# A minibinder against bacterial inosine-5'-monophosphate dehydrogenase

The starting design was a 71-residue minibinder that laid its third strand alongside a strand of the target and rested two helices on the target's helical face. The target was bacterial inosine-5'-monophosphate dehydrogenase, possibly just one domain of it.

Target sequence: MRVEDLMTQKVFTVEPSDMIDRVFFLLHYEKVRHLPVIEKGKVVGIVSDRDLYKALGPKSNSSSITAEGTTELHVLPKKVTHIMHRGVITVTTDTYASKAANLMAENKIGALPVVDAKNKLVGILSATDILKVFAKLEHANEKRVEKIANTHK

Starting binder sequence: QEAEFEIEYDSKNDYYRFTFRKGNYTLYMGFGYPKSFREYYDKRNNSKESEEDFIRKFIEPWAEPILSLIQ

Predicted starting complex, target first:
């Protein structure tokens, strides 16, 4: 199997100059966990739900305890360029699924942008996409094994 | 300890400020969303929610996880 056989073709993206509010809405509304960051038609970064949590948390924002003992967190406006990961690992449509899975496992990354020969984004492949295919193939194999065993009785 | 949610639209700067309170925690968040996204959402889902209901739908699921990071 190749990446093009497993990948999601409808890819939601953001730009470096976008506010993270757009990341927030896209992650929740489109139910995705990763957004490639595109500038002038090219992948320049990636941002995830984990990056959003970090950007919304106390290490990135003002927090305090009031005299009444209430903990307050003030979340400041931020741009995508300030929270995104640069140096994105990408794959192509003809990359073997096994190589893509190894890249995810070795680098502890949950998704790979898929680019064409012109380095243009054409899809996204997630670890979930790979696991779904594995689950289907393994389930079909278990049923085949059970059927053969029952035939030899 | 019920959760409380308040929202205020700043028409001068075209963004929402919301306040989420639960127990001893308060989250203040300045939040701008593009009007075109709300129009796209309403058309695609054939809905006409109040601004509060719309924003609550997208913000409330994230409020508790965000607040847990300050514990």
């Amino acid at each position: 199997m190749r990446v093009e056989d497993l990948m999601t073709q409808k890819v939601f993206t953001v730009e470096p100059s976008d506010m993270i509010d757009r990341v927030f809405f896209l992650l929740h509304y489109e139910k995705v966990r990763h957004l490639p960051v595109i500038e002038k038609g090219k992948v320049v970064g990636i941002v995830s739900d984990r990056d959003l949590y970090k950007a919304l948390g106390p290490k990135s924002n003002s927090s305090s305890i009031t005299a009444e003992g209430t903990t307050e967190l003030h979340v400041l406006p931020k741009k995508v360029t300030h929270i995104m990961h640069r140096g994105v690992i990408t794959v192509t449509t003809d990359t073997y699924a096994s190589k893509a899975a190894n890249l995810m496992a070795e680098n502890k990354i949950g998704a790979l942008p898929v680019v064409d020969a012109k380095n243009k984004l054409v899809g996204i492949l997630s670890a979930t996409d790979i696991l779904k295919v594995f689950a289907k193939l393994e389930h079909a194999n278990e049923k085949r094994v059970e059927k053969i065993a029952n035939t030899h009785k | 300890q019920e959760a409380e949610f308040e929202i205020e639209y700043d028409s001068k700067n075209d963004y929402y400020r919301f306040t989420f309170r639960k127990g001893n925690y308060t989250l203040y968040m300045g939040f701008g969303y593009p009007k075109s996204f709300r129009e796209y959402y309403d058309k695609r889902n054939n809905s006409k929610e109040s601004e509060e209901d719309f924003i609550r739908k997208f913000i409330e699921p994230w409020a508790e996880p965000i607040l847990s990071l300050i514990q």

Backbone hydrogen bonds joined binder residues 24, 26 and 28 to target Thr71, Leu73 and Val75. The binder's first helix covered target Phe25 and Tyr29, and its second ran from target Phe24 to Pro58.

All structures and effects described here came from prediction rather than measurement, and real binding may differ. Each trial modified the best design so far, called the template.

## The helices and the end of the strand

The first trial, leucine in place of Ile66 and serine in place of Ile70, was worth a look because it hardly moved predicted binding. Binder Leu66 still touched target Leu56. The small serine kept target Pro58 but lost Thr71 and Leu73, suggesting that those contacts were dispensable. The template stayed.

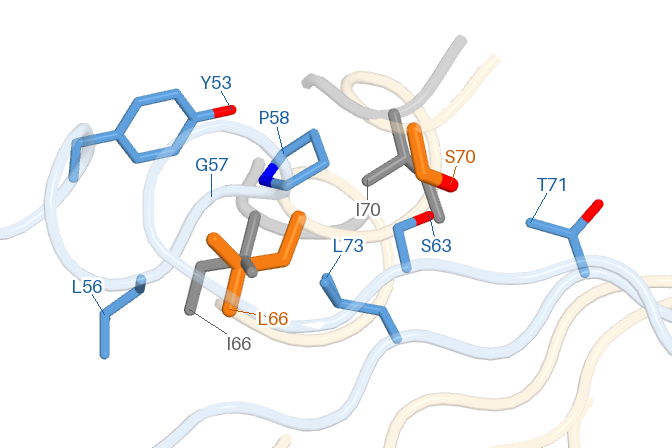
Binder Leu66 and Ser70 near target Leu56, Pro58, Thr71 and Leu73, with old side chains gray, new ones orange and target residues blue. Throughout, dashed lines are the polar contacts of just the one model drawn; the description keeps to bonds found in a majority of the models.

When it came to serine in place of Gly32 and glutamate in place of Lys57, predicted binding stayed about where it was. Binder residue 32 bonded to target Asp21 through its backbone, which serine could also do, and residue 57 only grazed target His28 either way. Neither change was kept.

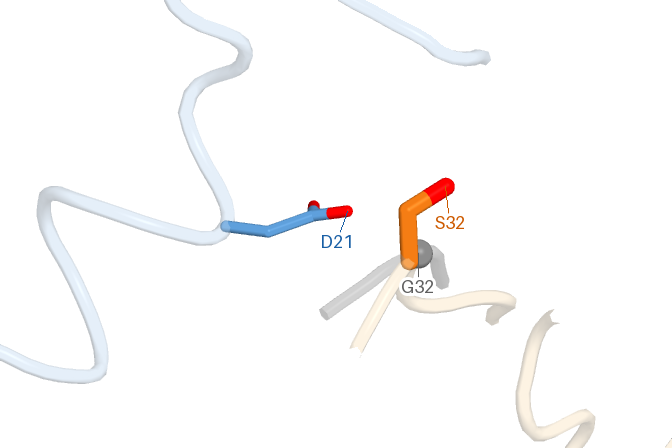
Serine in place of binder Gly32, beside target Asp21.

The predicted affinity with valine in place of Phe31 and aspartate in place of Asn45 roughly equalled the template's. Valine still touched target Asp21 but no longer reached Phe24 or Phe25, and aspartate lost the hydrogen bond to target Tyr29. Apparently neither the ring nor that bond was essential. The template was unchanged.

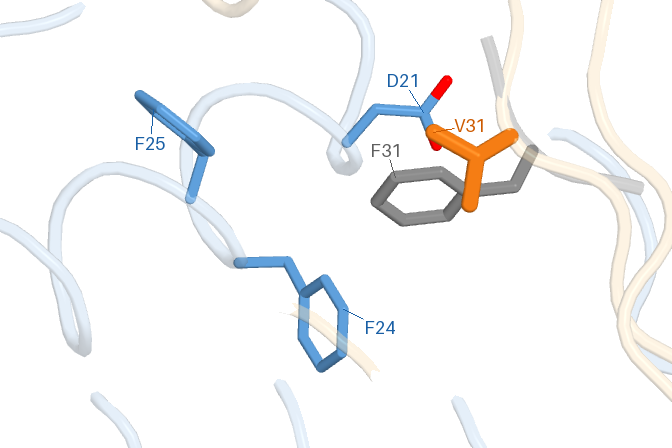
Valine in place of binder Phe31, near target Asp21, Phe24 and Phe25.

## The paired strand and its neighbouring helices

The variant with methionine in place of Tyr28 and tyrosine in place of Phe58 behaved as a weaker binder in prediction. It had no reliable pose. Binder Tyr28 had hydrogen-bonded to target Glu72, which methionine would do poorly, while the new hydroxyl at 58 might have crowded target Phe25, His28 and Tyr29.

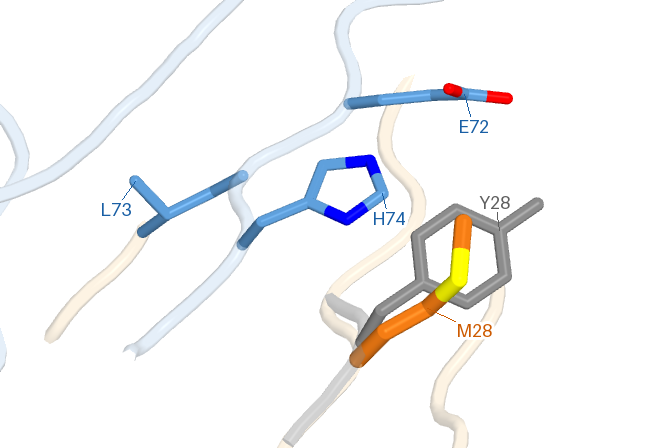
Methionine in place of binder Tyr28, near target Glu72, Leu73 and His74.

With isoleucine in place of Thr26, phenylalanine in place of Tyr33 and threonine in place of Ser36, the predicted interaction was reinforced. Binder Ile26 kept the strand pairing and added packing against target Thr70. Binder Phe33 and Thr36 both reached target Phe25, and Thr36 hydrogen-bonded to target Arg22. Any of these could have helped, and all three entered the template.

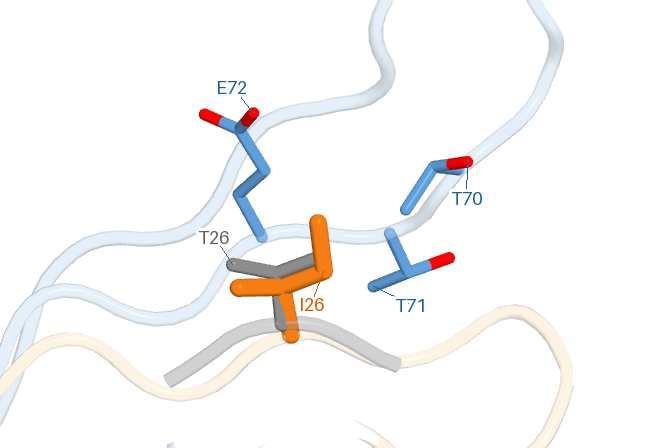
Isoleucine in place of binder Thr26, beside target Thr70, Thr71 and Glu72.

Leucine in place of Ile26 with asparagine in place of Thr36 merited a look because it impaired predicted binding. The complex could not be placed with confidence. Leucine lacks the branch near the backbone that suits isoleucine and threonine to strands, and asparagine may have fitted less well against target Arg22 and Phe25.

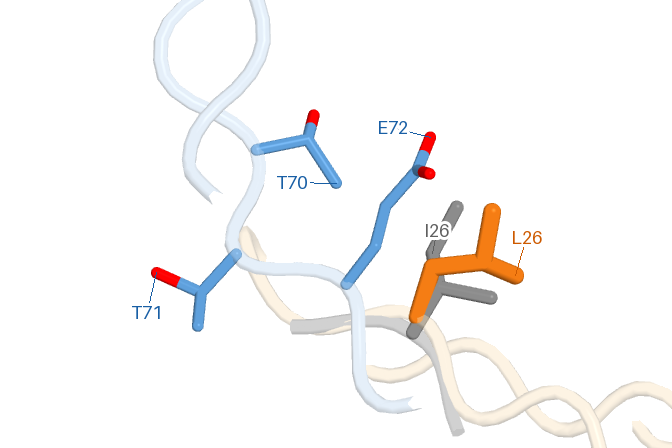
Leucine in place of binder Ile26, near target Thr70, Thr71 and Glu72.

As for glutamate in place of both Phe31 and Tyr40, predicted binding got worse. No dependable pose emerged, but repulsion was a plausible cause: binder Phe31 had lain against target Asp21, and Tyr40 had hydrogen-bonded to target Glu30. Both changes also removed rings from the target's aromatic patch.

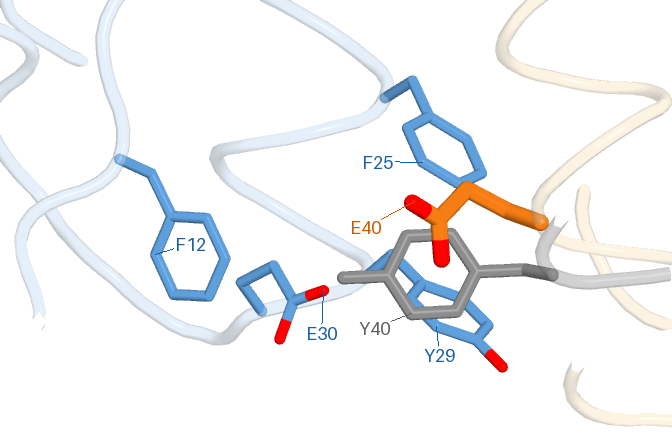
Glutamate in place of binder Tyr40, overlaid on the earlier pose near target Phe25, Tyr29 and Glu30.

The computed affinity with leucine in place of Tyr28, tryptophan in place of Phe54 and valine in place of Leu69 trailed the template's. The pose was uncertain. Leucine offered target Glu72 and His74 nothing polar, tryptophan added bulk near target Tyr29, and valine may have fallen short of target Tyr53 and Leu56.

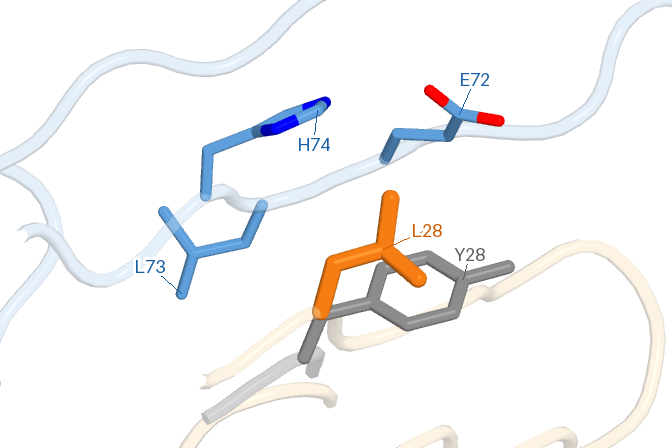
Leucine in place of binder Tyr28, near target Glu72, Leu73 and His74.

The variant with tyrosine in place of Ile26, arginine in place of Met29 and phenylalanine in place of Tyr40 was modelled as a far weaker binder. Without a trustworthy pose, several explanations remained. Residue 26 lost its branching, a charge replaced the methionine against target Val75, and residue 40 lost the hydroxyl suited to target Glu30.

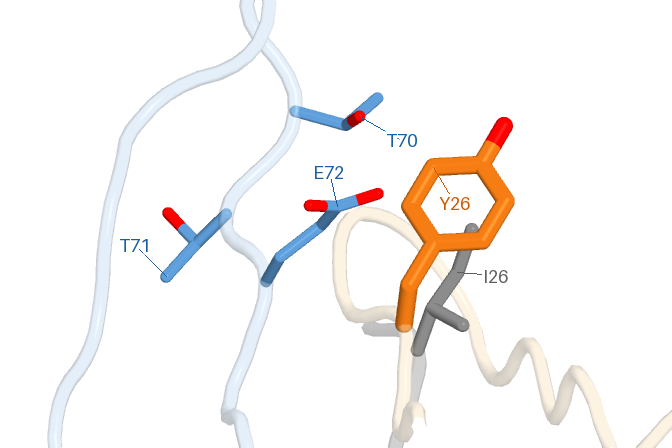
Tyrosine in place of binder Ile26, near target Thr70, Thr71 and Glu72.

With glutamate in place of Tyr25 and valine in place of Leu69, the predicted interaction was undermined. The binder found no convincing position. Its Tyr25 ring had rested on target Thr71, and Leu69 on target Tyr53 and Leu56. Valine, shorter and less suited to helices, had now appeared in two weaker variants, though never alone.

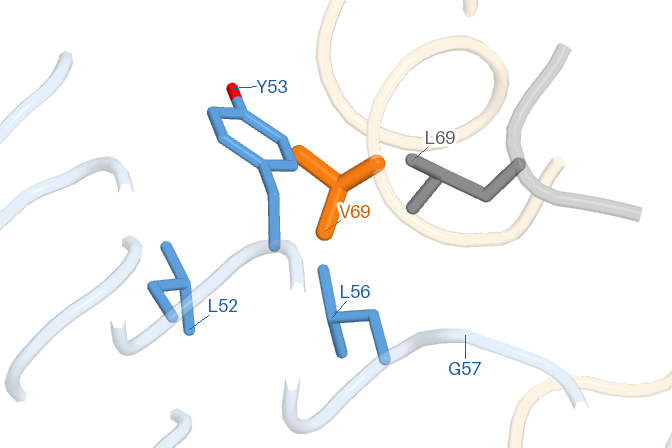
Valine in place of binder Leu69, overlaid on the earlier pose near target Leu52, Tyr53 and Leu56.

Threonine in place of Ile26, arginine in place of Tyr28 and tyrosine in place of Phe33 deserved a look because together they left predicted binding about level. The strand pairing held, and binder Arg28 formed a salt bridge with target Glu72. That may have offset residue 26 leaving target Thr70 and residue 33 moving from target Phe25 to Met19. The template stood.

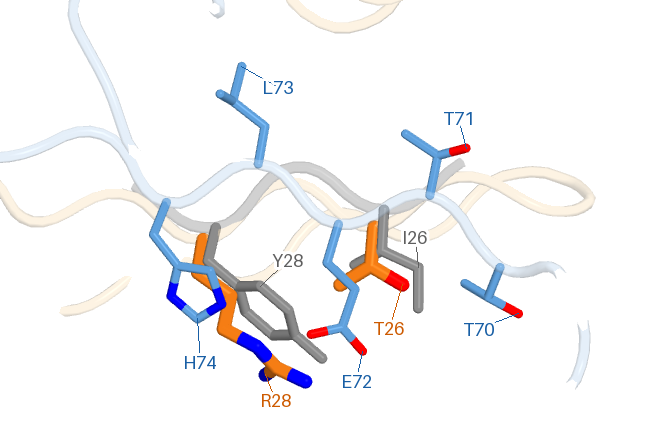
Arginine at binder position 28 and threonine at 26, along target Thr70 to His74.

## Around the target's aromatic patch

When it came to valine in place of Leu27 and methionine in place of Phe58, predicted binding got better. Valine, a good strand former, still met target Leu73. Methionine packed against target Phe25 and His28, and its backbone gained a hydrogen bond to His28. A flexible chain perhaps settled here more easily than a ring. Both changes were carried forward.

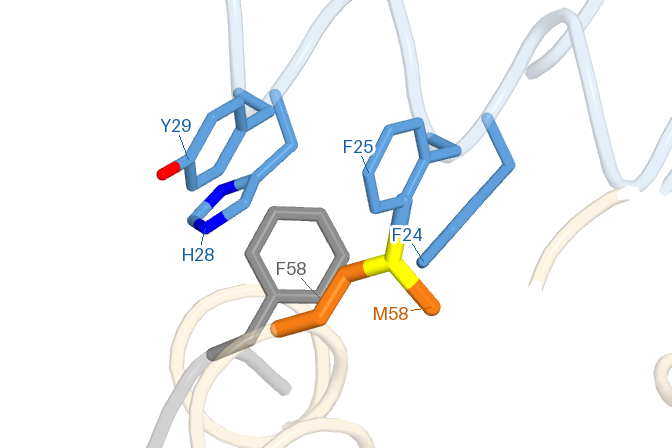
Methionine in place of binder Phe58, among target Phe24, Phe25, His28 and Tyr29.

The predicted affinity with threonine in place of Tyr25, arginine in place of Phe31 and proline in place of Ile66 fell far below the template's. No reliable pose was found. Proline could have distorted the second helix near target Phe24, threonine removed the ring on target Thr71, and arginine, despite nearby target Asp21, put charge where hydrophobic residues had fitted.

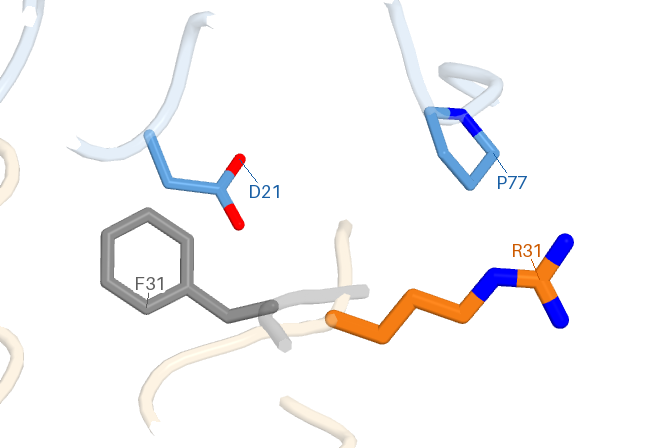
Arginine in place of binder Phe31, overlaid on the earlier pose near target Asp21 and Pro77.

The variant with phenylalanine in place of Ile59 and tryptophan in place of Pro65 was predicted to be a much poorer binder. Residue 59 lost target Phe24, while the new tryptophan only brushed target Tyr53. Binder Trp62 also lost target His28, and Leu69 lost target Leu56, suggesting that the added bulk unsettled the helix.

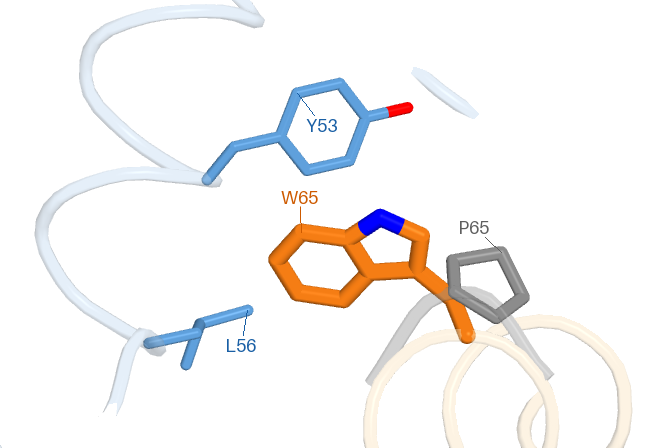
Tryptophan in place of binder Pro65, near target Tyr53 and Leu56.

With histidine in place of Tyr15 and lysine in place of Ile59, the modelled interaction was severely weakened. Residue 15 hardly touched the target before or after, while residue 59 again lost target Phe24. Contacts shifted elsewhere, and binder Gly32 lost its bond to target Asp21. Together with the previous trial, this suggested that Ile59 helped seat the binder.

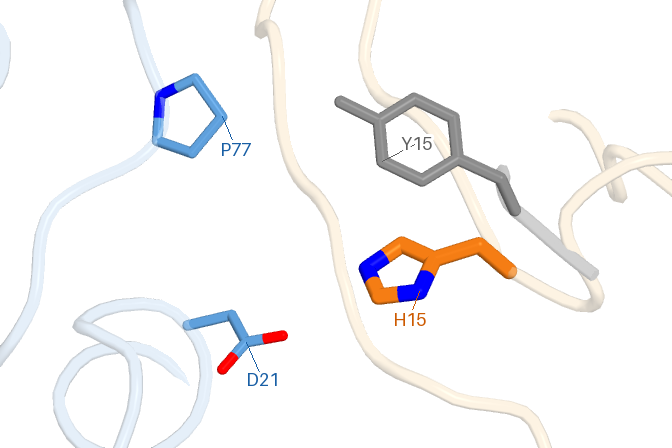
Histidine in place of binder Tyr15, near target Asp21 and Pro77.

## The strand's entry loop and the first helix

Tryptophan in place of Tyr25 with valine in place of Phe37 was worth examining because it impaired predicted binding. The new side chains still touched target Thr71 and Phe25, respectively. Binder Trp62 lost target His28, and Leu69 lost target Leu56, but other contacts appeared, so the contacts gave no clear explanation.

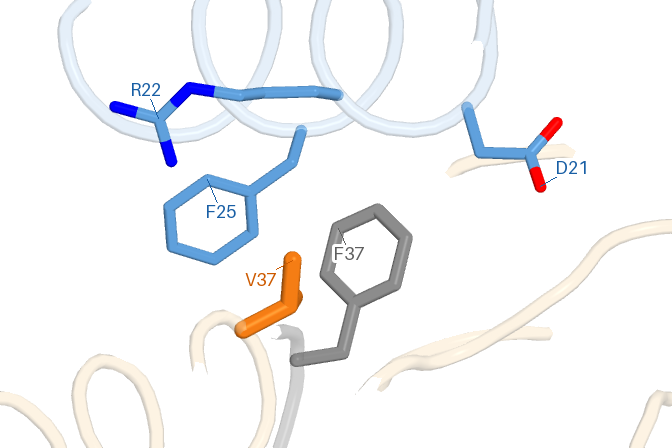
Valine in place of binder Phe37, near target Asp21, Arg22 and Phe25.

As for glycine in place of Asn24 and leucine in place of Phe31, predicted binding improved. Glycine kept the backbone bond to target Thr71 and may have eased the turn into the strand. Leucine touched target Phe24 as well as Asp21. Binder Phe33 and Tyr41 regained target Phe25 and Tyr29, respectively, although Trp62 lost target His28. The pair joined the template.

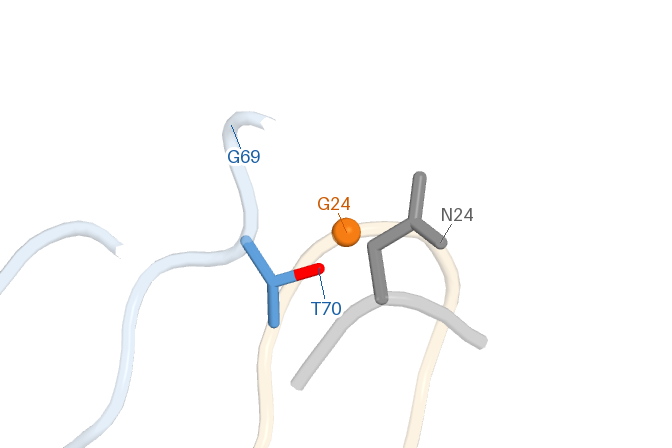
Glycine in place of binder Asn24, near target Gly69 and Thr70.

The computed affinity with lysine in place of Gly23, isoleucine in place of Arg38 and glutamate in place of Tyr40 trailed the template's by far. Binder Glu40 gained a salt bridge to target Arg22 but lost target Tyr29 and Glu30, probably a poor exchange. Residues 23 and 38 made no steady target contact, though they could have affected the fold.

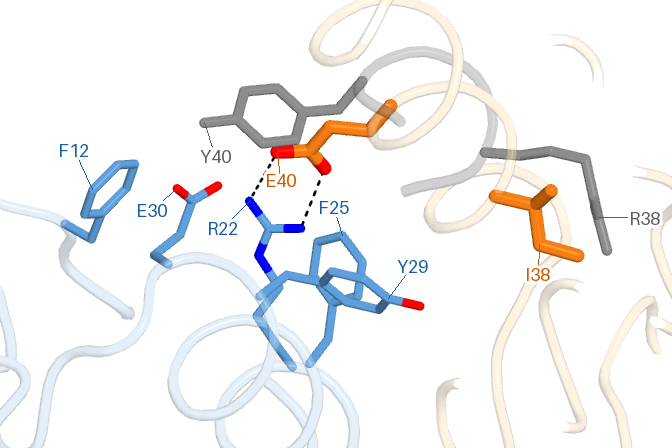
Glutamate at binder position 40 and isoleucine at 38, near target Arg22, Phe25, Tyr29 and Glu30.

## What this target wants from a binder

The best design came from the seventeenth trial and carried Gly24, Ile26, Val27, Leu31, Phe33, Thr36 and Met58. Its predicted binding was far better than the starting design's, with a confidently modelled interface.

Final binder sequence: QEAEFEIEYDSKNDYYRFTFRKGGYIVYMGLGFPKTFREYYDKRNNSKESEEDFIRKMIEPWAEPILSLIQ

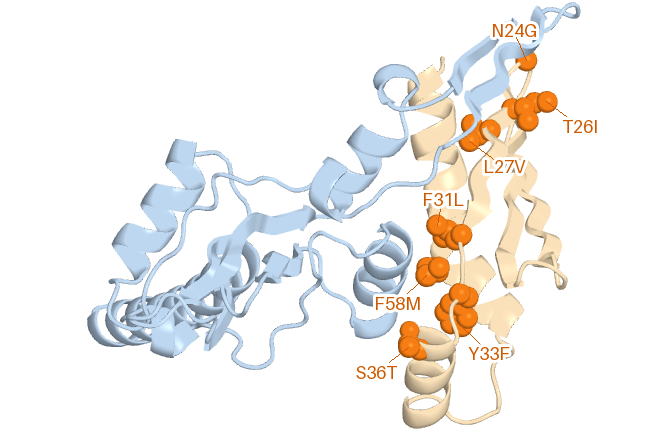
The final complex, with the target pale blue, the binder pale orange and the changed side chains as orange spheres.

Changes always came in groups, so preferences at single positions were inferences. The predictions favored a binder strand paired with target Thr71, Leu73 and Val75. It fared best with tyrosine at 25, a side chain branched near the backbone at 26, and hydrophobic residues at 27 and 29. Tyrosine or arginine suited position 28, opposite target Glu72.

Over target Phe24, Phe25, His28 and Tyr29, the predictions favored hydrophobic cover from binder Leu31, Phe33, Phe37, Met58 and Ile59, with Tyr40 also hydrogen-bonding to target Glu30. Binder Trp62, Ile66 and Leu69 extended that cover toward target Tyr53 and Leu56.

The predictions argued against charge at binder positions 29, 31, 40 and 59, added bulk at 59 and 65, proline at 66 and valine at 69. Overall, they favored intact strand pairing and well-fitted hydrophobic side chains, and a new salt bridge did not by itself ensure a better design.